Scientist: The target is keratin-associated protein 10-6-like isoform X1 from Hyposmocoma kahamanoa, possibly one domain of it. Target sequence: MQMNIDINTLWVFYIYVLTSLAQEDAHCTSMCSGADCKSQCKGRMASASSTGFHSQALATGDLSTVECQGPFCNAECTGELNVCMSKCVGRICTSQCKASACVSSSEGQSASSHCFGPKCHSNCTGEGCVATCVGANCIAECFRNACKAICTGHICHSECKGRRCLKENNPDN
The binder is a 74-residue minibinder. Starting sequence: DLEEAKRIARRAVRVNINLYRLYVAERVEDILKRRRLYEATLRVYNESMELVEEGDFEGAARKLEDLKEYILSQ

Backbone model:
């Protein structure tokens, strides 16, 4: 029997991922807490997190994730070929991702999210937040009053929801 | 123990959500449909992580399974 996408593609992915995790004894994981702390990890499925004022979390690798929490915190992920996920929570926090189909999320007043890559997704939630995406078919979204969503790239999409929100599409730049 | 179980569960949530997004990016060509599915992956990520922090690993697994079924039904 030949498998196709409609039958068990996600289930096959589940089995593959679980087998890979069982075979790998360690994945880079880093955490830090405190003002100005910096957490950094490199490798496939790397995970970095930070908590604190002006804290920073960085991860490089496909399927990596980064998270930061705190005012002015910064979270960045970079994938070689595919998907990484970056998230920040805090006033004036910044989240950034660079990879095909990567996700950058931010939550907080005046928070910022930026994604770079084809089909990447940038979103932000918070008054005055800004979400930008750069890449073909990328998506930028923002939620809450006075937010701004800007997309740049072939057939990109921007969306905003909130009073006095702004959206801007810059195709073919 | 409980903290190690949470670490494993957090990793499982992160990996599964990233794979669901890769699937959506490869298979869904309509940008508005892809946007809705991307939103669903982010929502389920956040909900599953909250359940993991509460120690409700079965609840987190159900959220991931429900998301899988939702994506496949689209």
């Amino acid at each position: 029997m030949q498998m196709n996408i409609d039958i068990n593609t996600l289930w096959v992915f589940y089995i593959y991922v679980l087998t890979s995790l069982a075979q790998e004894d360690a994945h880079c994981t880093s955490m830090c807490s405190g003002a100005d702390c910096k957490s950094q990890c490199k490798g496939r499925m790397a995970s970095a997190s930070s908590t604190g004022f002006h804290s920073q979390a960085l991860a490089t690798g496909d399927l990596s994730t980064v998270e930061c929490q705190g005012p002015f915190c910064n979270a960045e992920c970079t994938g070689e070929l595919n998907v990484c996920m970056s998230k920040c929570v805090g006033r004036i926090c910044t989240s950034q991702c660079k990879a095909s189909a990567c996700v950058s999320s931010s939550e907080g007043q005046s928070a910022s999210s930026h994604c770079f890559g084809p089909k990447c997704h940038s979103n932000c939630t918070g008054e005055g937040c800004v979400a930008t995406c750069v890449g073909a078919n990328c998506i930028a979204e923002c939620f809450r009053n006075a937010c701004k969503a800007i997309c740049t790239g072939h057939i990109c999409h921007s969306e905003c929801k909130g009073r006095r929100c702004l959206k801007e599409n810059n195709p073919d730049n | 123990d409980l903290e190690e179980a949470k670490r494993i569960a957090r990793r499982a949530v992160r990996v599964n959500i990233n794979l669901y997004r890769l699937y959506v990016a490869e298979r869904v060509e309509d940008i508005l449909k892809r946007r809705r599915l991307y939103e669903a992956t982010l929502r389920v990520y956040n909900e599953s992580m909250e359940l993991v922090e509460e120690g409700d690993f079965e609840g987190a697994a159900r959220k991931l399974e429900d998301l899988k079924e939702y994506i496949l039904s689209q």
All structures and binding effects here are computed; none has been measured. What does the site look like?

Colleague: It is a row of target strands and loops, with one helix at the edge. Greasy residues (Met45, Val83, Met85, Val103, Ile139) sit among charged ones: Lys87 and Lys119 are positive, Glu67, Glu141 and Glu159 negative. The binder covers it mainly with helices 1 and 2. In the starting model, binder Arg35 forms a salt bridge with target Glu141, and binder Ile31 packs against target Ile139 and His157.

Scientist: The first candidate carries two mutations, Tyr23 to Leu on helix 1 and Tyr38 to Gln on helix 2. Does it give better affinity than the template?

Colleague: No, poorer affinity is predicted, so the template stays. Tyr23 has no steady target contact. Tyr38 packs on target His121 and Ile139 and hydrogen-bonds to the backbone of Lys119. Gln lacks the aromatic ring, which may cost that packing, but the candidate's placement is too uncertain to read new contacts.

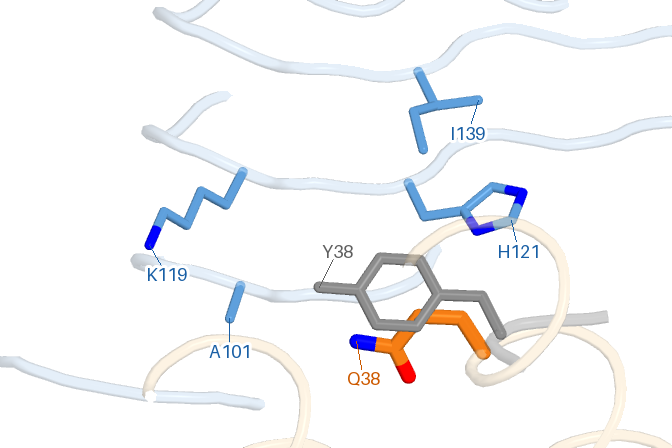
Close-up of Tyr38 to Gln, with the old side chain gray, the new one orange, and the target's Ala101, Lys119, His121 and Ile139 blue. Only one of the repeated predictions is pictured each time, with dashes for its possible hydrogen bonds; some don't hold up in repeat predictions, and the text doesn't count them.

Scientist: Next, on helix 1, Arg14 to Tyr with Arg21 to Glu. Is this pair likely to be harmful to binding?

Colleague: Yes, it is predicted to be harmful, and the template is kept. Arg14 hydrogen-bonds to target Thr65, while Arg21 packs on Val103 and hydrogen-bonds to the backbone of Ala101 and Cys102. Glu reverses the charge at 21, so it probably can't replace Arg there. The two effects can't be separated.

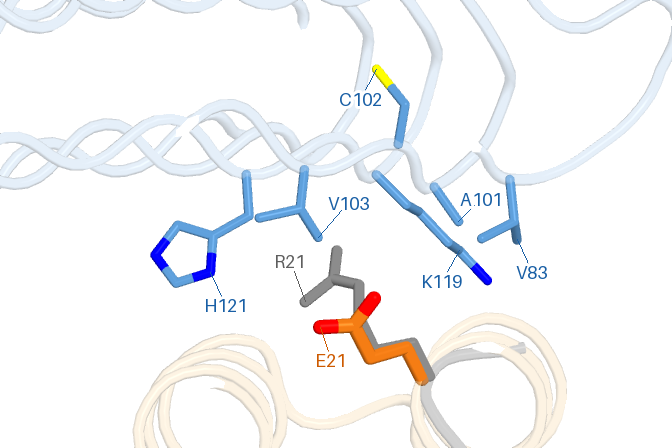
Close-up of Arg21 to Glu, laid onto the earlier design's pose, with target residues Val83, Ala101, Cys102, Val103, Lys119 and His121.

Scientist: How do Arg35 to Gln, on helix 2, and Glu65 to Arg, on helix 3, change affinity for the target?

Colleague: They probably raise it, and both mutations enter the template. Gln35 gives up the salt bridge but still packs on target Ile139, and it hydrogen-bonds to Glu141, His157 and Glu159. One inference is that a neutral polar side chain can share itself among these polar neighbors. Residue 65 touches nothing on the target before or after, and the binder also shifts, so credit stays shared.

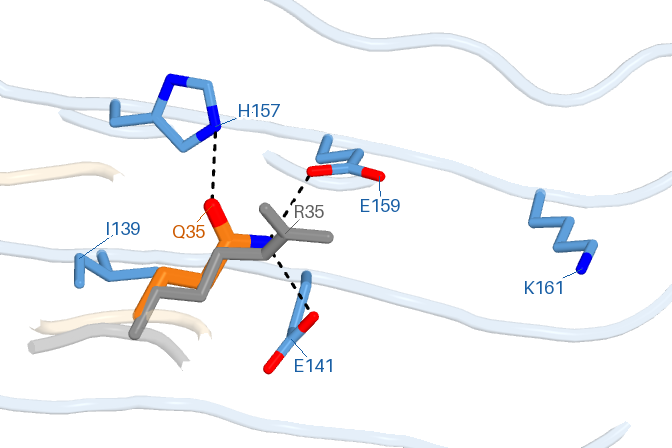
Close-up of Arg35 to Gln, with target residues Ile139, Glu141, His157, Glu159 and Lys161.

Scientist: Now two on helix 2: Arg34 to Lys and Tyr45 to Arg. Is this variant worse at binding than the template?

Colleague: Yes, far worse by prediction, so neither is carried forward. Arg34 packs on target Lys119 despite the like charge and hydrogen-bonds to the backbone of Asn137. Tyr45 packs on Met85 and hydrogen-bonds to Glu67. Arg45 could in principle attract Glu67, but it loses the aromatic ring beside Met85, a possible part of the cost. No reliable new contacts emerge.

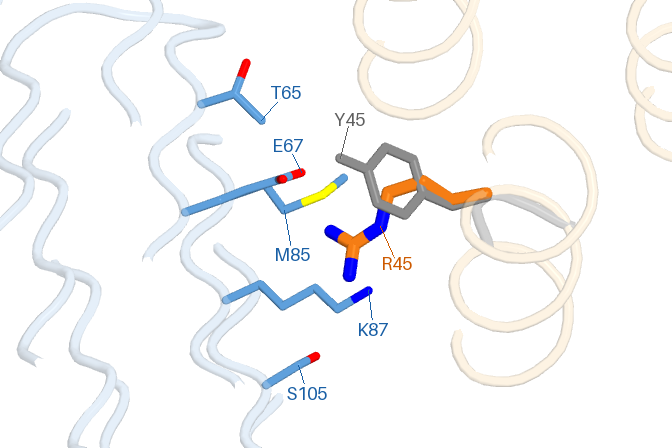
Close-up of Tyr45 to Arg, laid onto the earlier design's pose, with target residues Thr65, Glu67, Met85, Lys87 and Ser105.

Scientist: The next candidate has three helix 1 mutations: Glu4 to Asp, Arg11 to Tyr and Arg21 to Lys. Does it bind better than the template?

Colleague: No, much poorer affinity is expected, and the template stands. Glu4 has no steady contact. Arg11 packs on and hydrogen-bonds to target His27; Arg21 packs on Val103 and hydrogen-bonds to the backbone of Ala101. Lys keeps the charge at 21, so charge loss there can't be the explanation. The model is too unsure to say which mutation hurts.

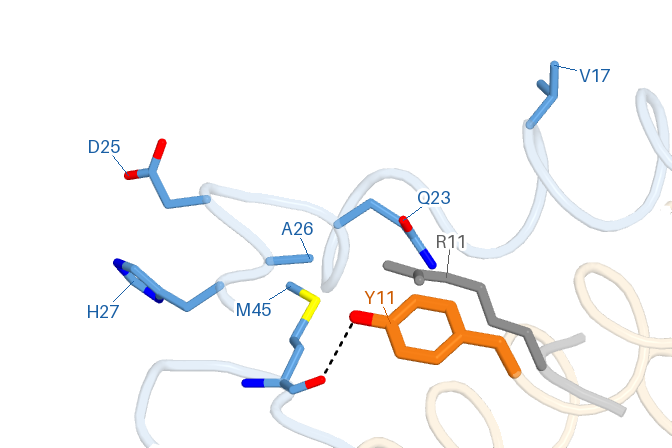
Close-up of Arg11 to Tyr, with target residues Val17, Gln23, Asp25, Ala26, His27 and Met45.

Scientist: Is Arg11 to Thr, combined with Arg34 to His, likely to be harmful?

Colleague: Yes, very harmful by prediction, and the template is unchanged. Thr is much shorter than Arg, so it probably struggles to keep the His27 contacts at 11. At 34, the starting Arg reaches Lys119 and the Asn137 backbone; whether His does is unclear, as the model finds no dependable placement.

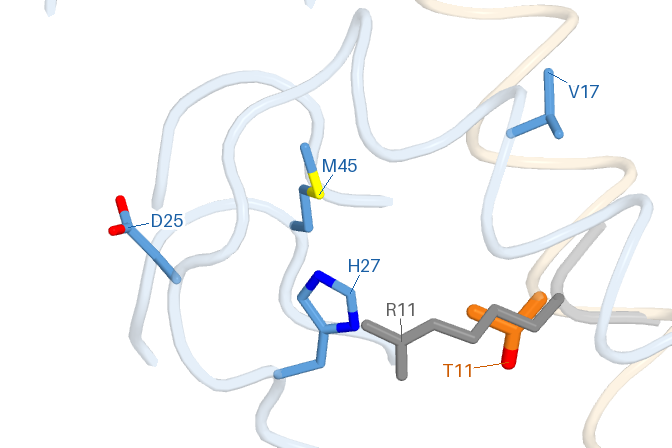
Close-up of Arg11 to Thr, with target residues Val17, Asp25, His27 and Met45.

Scientist: How do Arg14 to Asn and Ile17 to Phe, both on helix 1, change affinity?

Colleague: They probably raise it, and both join the template. Asn14 keeps the packing on target Thr65. Ile17 packs on Met85 alone; Phe17 packs on Met85 and Val103. A larger nonpolar side chain plausibly suits these greasy neighbors. Binder Asn18 also gains packing on Leu63. The mutations were made together, so Phe17's share is unproven.

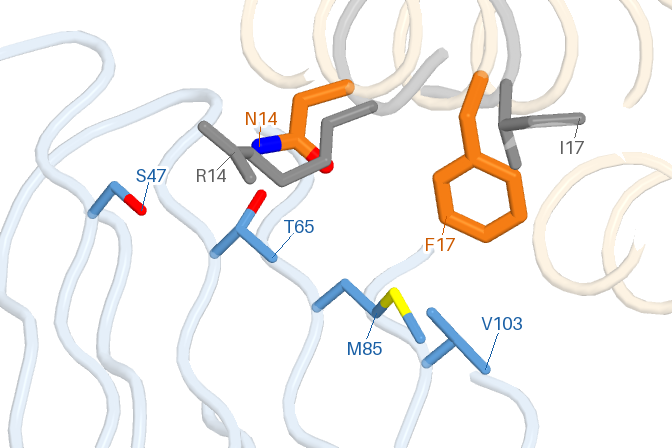
Close-up of Arg14 to Asn and Ile17 to Phe, with target residues Ser47, Thr65, Met85 and Val103.

Scientist: Staying on helix 1, Ala12 to Ser and Tyr23 to Trp. Is this variant worse than the template?

Colleague: Yes, it is predicted to be far worse, and it is dropped. Neither original residue has a steady target contact, and the new ones can't be placed reliably. The contacts don't explain the size of this loss.

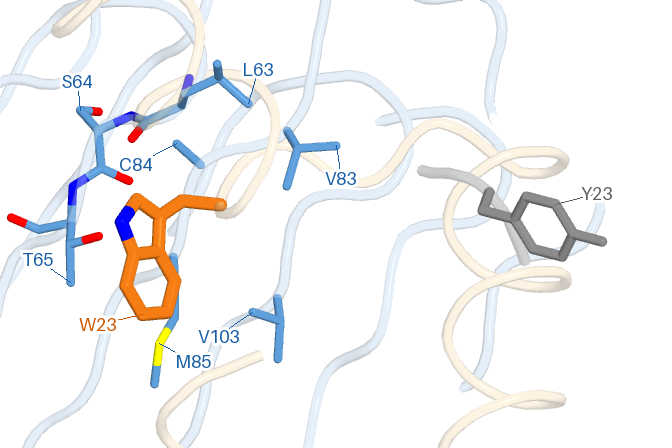
Close-up of Tyr23 to Trp, laid onto the earlier design's pose, with target residues Leu63, Ser64, Thr65, Val83, Cys84, Met85 and Val103.

Scientist: On helix 2, Arg34 to Ser with Leu42 to Tyr. Does that give better affinity than the template has?

Colleague: No, far poorer affinity is predicted, so the template holds. Ser34 is too short to be likely to replace Arg's contacts with Lys119 and the Asn137 backbone. Leu42 packs on target Ser105 and Asn123, and the bulkier Tyr may not fit as well. The predicted placement is too loose to divide the blame.

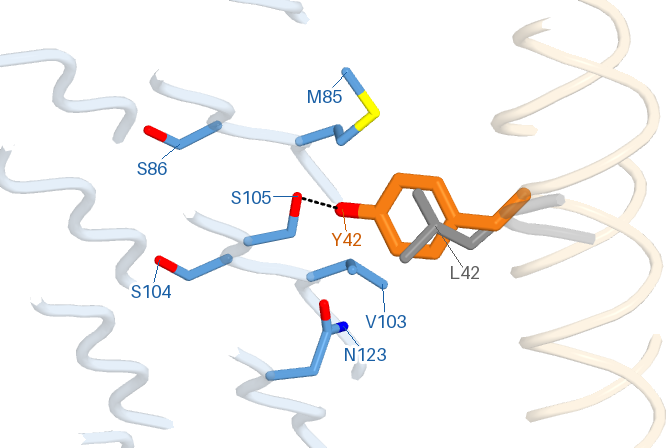
Close-up of Leu42 to Tyr, with target residues Met85, Ser86, Val103, Ser104, Ser105 and Asn123.

Scientist: Tyr23 to Phe on helix 1 and Ala60 to Phe on helix 3: likely harmful?

Colleague: Yes, plainly harmful by prediction; the template remains. Oddly, Phe23 gains packing on target Ile7, where Tyr23 had no steady contact. Residue 60 touches no target residue either way. The contacts leave this loss unexplained.

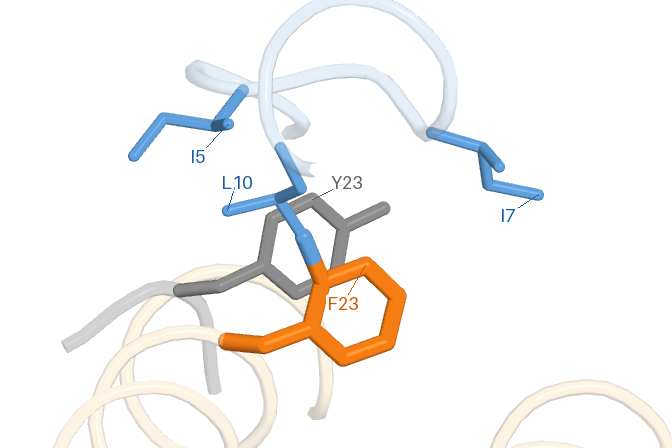
Close-up of Tyr23 to Phe, with target residues Ile5, Ile7 and Leu10.

Scientist: How do Arg21 to Leu and Leu42 to Asn change affinity?

Colleague: They probably lower it a great deal, and the template is kept. Leu21 packs on target Val83 as well as Val103. Asn42, however, has only marginal contact with Val103, Ser105 and Asn123, and binder Phe17 loses Val103. Swapping greasy Leu42 for a polar residue may be part of the problem, though the pair isn't separated.

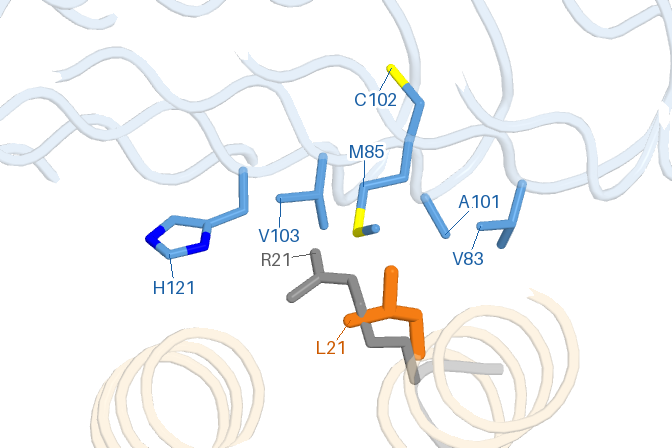
Close-up of Arg21 to Leu, with target residues Val83, Met85, Ala101, Cys102, Val103 and His121.

Scientist: Three mutations next: Arg21 to Ile on helix 1, with Gln35 to Arg and Glu39 to Trp on helix 2. Is this variant worse than the template?

Colleague: No, it is predicted to be far better, and all three enter the template. Ile21 still packs on target Val103. Arg35 regains its salt bridge with Glu141 and adds one with Glu159. Glu39 sat near like-charged Glu141; Trp39 packs on His121, Asn123, Glu141 and Phe143 and hydrogen-bonds to Glu141. Removing that repulsion and adding a broad aromatic surface probably helps. The binder also shifts, so no single mutation earns the credit.

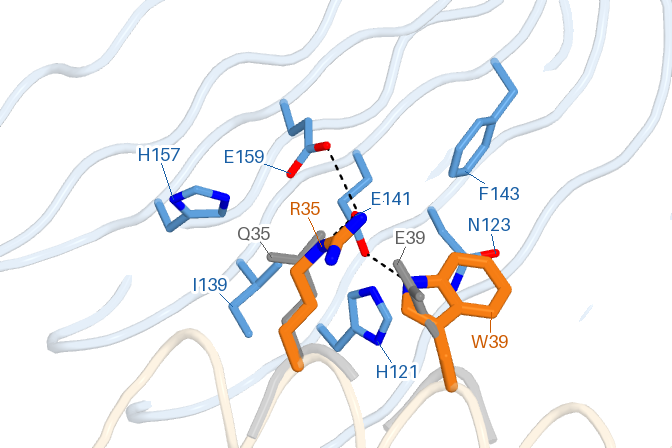
Close-up of Gln35 to Arg and Glu39 to Trp, with target residues His121, Asn123, Ile139, Glu141, Phe143, His157 and Glu159.

Scientist: Does Ile21 to Trp with Tyr38 to Asn improve on this template?

Colleague: No, much poorer affinity is predicted, and neither is kept. Trp is far larger than the Ile that packs on target Val103, so crowding is possible. Asn38 lacks the ring that Tyr38 packs on His121 and Ile139. The model gives no trustworthy picture of either replacement.

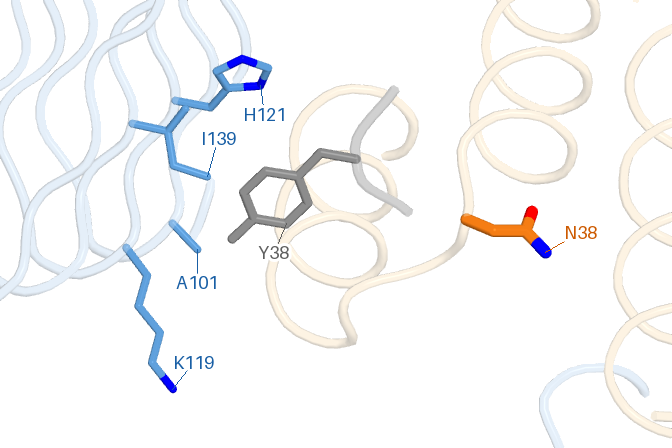
Close-up of Tyr38 to Asn, laid onto the earlier design's pose, with target residues Ala101, Lys119, His121 and Ile139.

Scientist: Is Val28 to Thr, in the loop between helices 1 and 2, together with Leu72 to Lys on helix 3, likely to be harmful?

Colleague: No, likely neutral by prediction, so the template stays as it is. Residue 28 has no steady target contact either way. Lys72 packs on target Ile7, which Leu72 only grazes, but that small gain doesn't register.

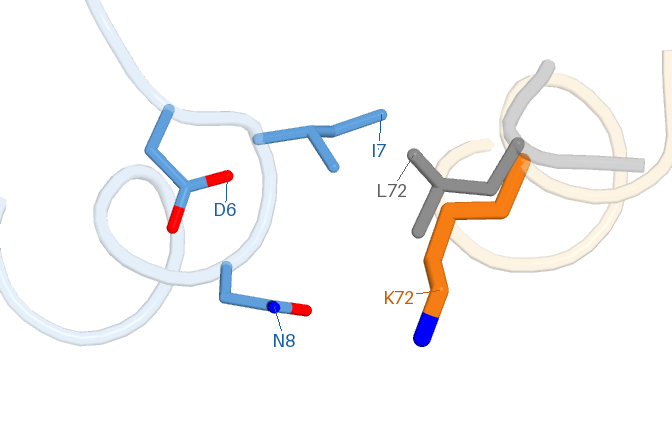
Close-up of Leu72 to Lys, with target residues Asp6, Ile7 and Asn8.

Scientist: How does a triple change affinity: Ile8 to Tyr on helix 1, Leu32 to Glu on helix 2 and Leu72 to Lys again?

Colleague: It probably lowers it, and the template is retained. Tyr8 makes only a fleeting contact with target Phe13. Leu32 packs on His157, but Glu32 hardly reaches it, and binder Ile31 loses Cys156 as the binder shifts. Putting a charge in place of greasy Leu32 is a plausible cause, not an isolated one.

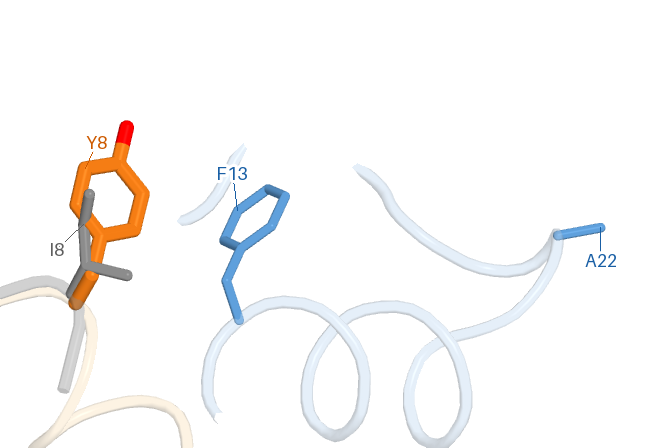
Close-up of Ile8 to Tyr, with target residues Phe13 and Ala22.

Scientist: Two loop mutations, Val28 to Thr and Glu29 to Asp. Is this variant worse than the template?

Colleague: No, it is predicted to be equivalent, and the template isn't replaced. Thr28 comes only marginally near target Lys119, and residue 29 touches nothing before or after. Mild changes away from the interface would be expected to matter little.

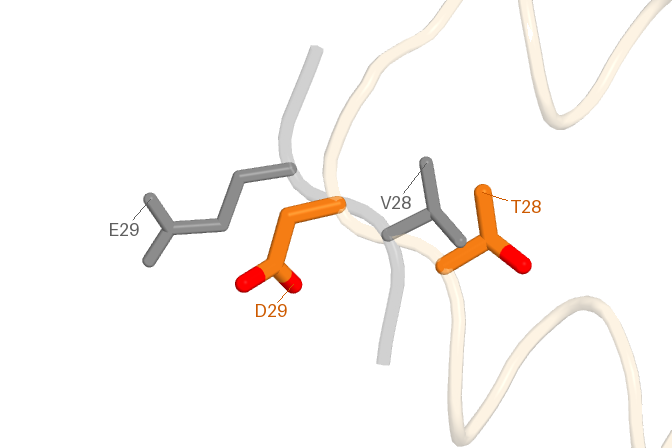
Close-up of Val28 to Thr and Glu29 to Asp, with no target residue close enough to be drawn.

Scientist: Does Ile31 to Asn with Arg34 to Gln, both on helix 2, give better affinity?

Colleague: No, far poorer affinity is predicted, and the template stands. Ile31 packs on target Asn137, Ile139, Cys156 and His157; polar Asn probably suits that packing badly. Gln34 removes the like charge near Lys119, yet the candidate still loses. Its placement is too uncertain to apportion the damage.

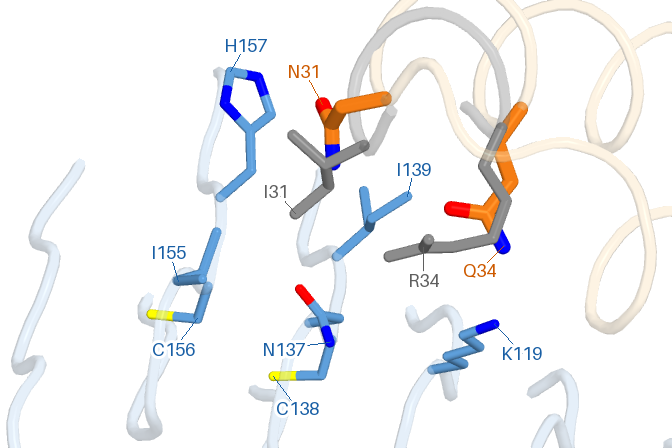
Close-up of Ile31 to Asn and Arg34 to Gln, with target residues Lys119, Asn137, Cys138, Ile139, Ile155, Cys156 and His157.

Scientist: And Ile21 to Asn with Arg35 to Gln: likely harmful?

Colleague: Yes, very harmful by prediction, so neither is adopted. Asn21 has only slight contact with target Ala101 and Val103. Gln35 hydrogen-bonds to Glu141, His157 and Glu159 but loses the salt bridges and the Ile139 packing. Binder Trp39 also loses His121, while Ala25 gains packing on Lys119. Losing charge opposite two acids, and greasy surface at 21, may both contribute.

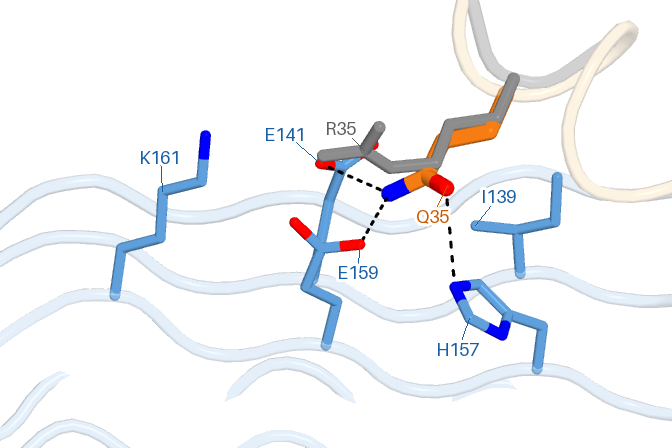
Close-up of Arg35 to Gln, with target residues Ile139, Glu141, His157, Glu159 and Lys161.

Scientist: So which design is best overall?

Colleague: The one that combined Ile21, Arg35 and Trp39 with the earlier Asn14, Phe17 and Arg65. It is predicted to bind far better than the starting design. Final sequence: DLEEAKRIARRAVNVNFNLYILYVAERVEDILKRRRLYWATLRVYNESMELVEEGDFEGAARKLRDLKEYILSQ

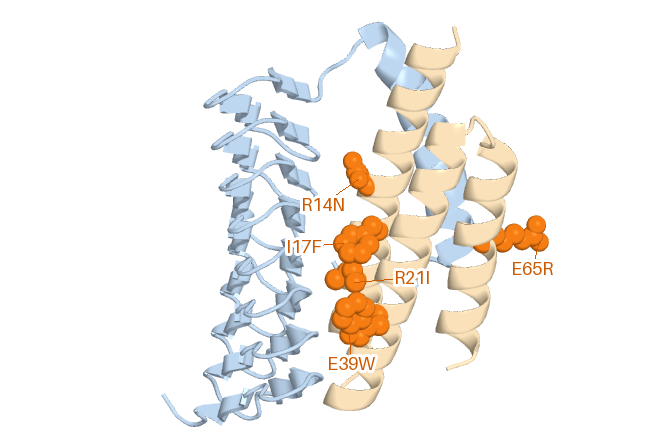
The whole final complex, target pale blue and binder pale orange, with side chains that differ from the start as orange spheres.

Scientist: What does this target want from a binder?

Colleague: The predictions favor a greasy stretch on helix 1, with Phe17 on target Met85 and Val103 and Ile21 on Val103. Position 21 is fussy: Glu, Lys, Leu, Trp and Asn all appear in losing candidates. On helix 2, they favor keeping Ile31, Leu32 and Leu42 nonpolar, Tyr38 and Tyr45 aromatic, and Trp39 across His121 and Phe143. Arg35 suits Glu141 and Glu159, though Gln35 was part of one improvement in an earlier template.

Arg11, at His27, and Arg34, at Lys119 and the Asn137 backbone, are best left alone: every replacement tried came in a losing candidate. So did every change at Tyr23, for reasons the contacts don't show. The loop at 28 and 29 tolerates mild changes but offers little gain. What to avoid is polar or charged side chains on the greasy patches, and a negative charge beside Glu141. Since nearly all of these mutations were tested in combination, each lesson is a lean, not a proof.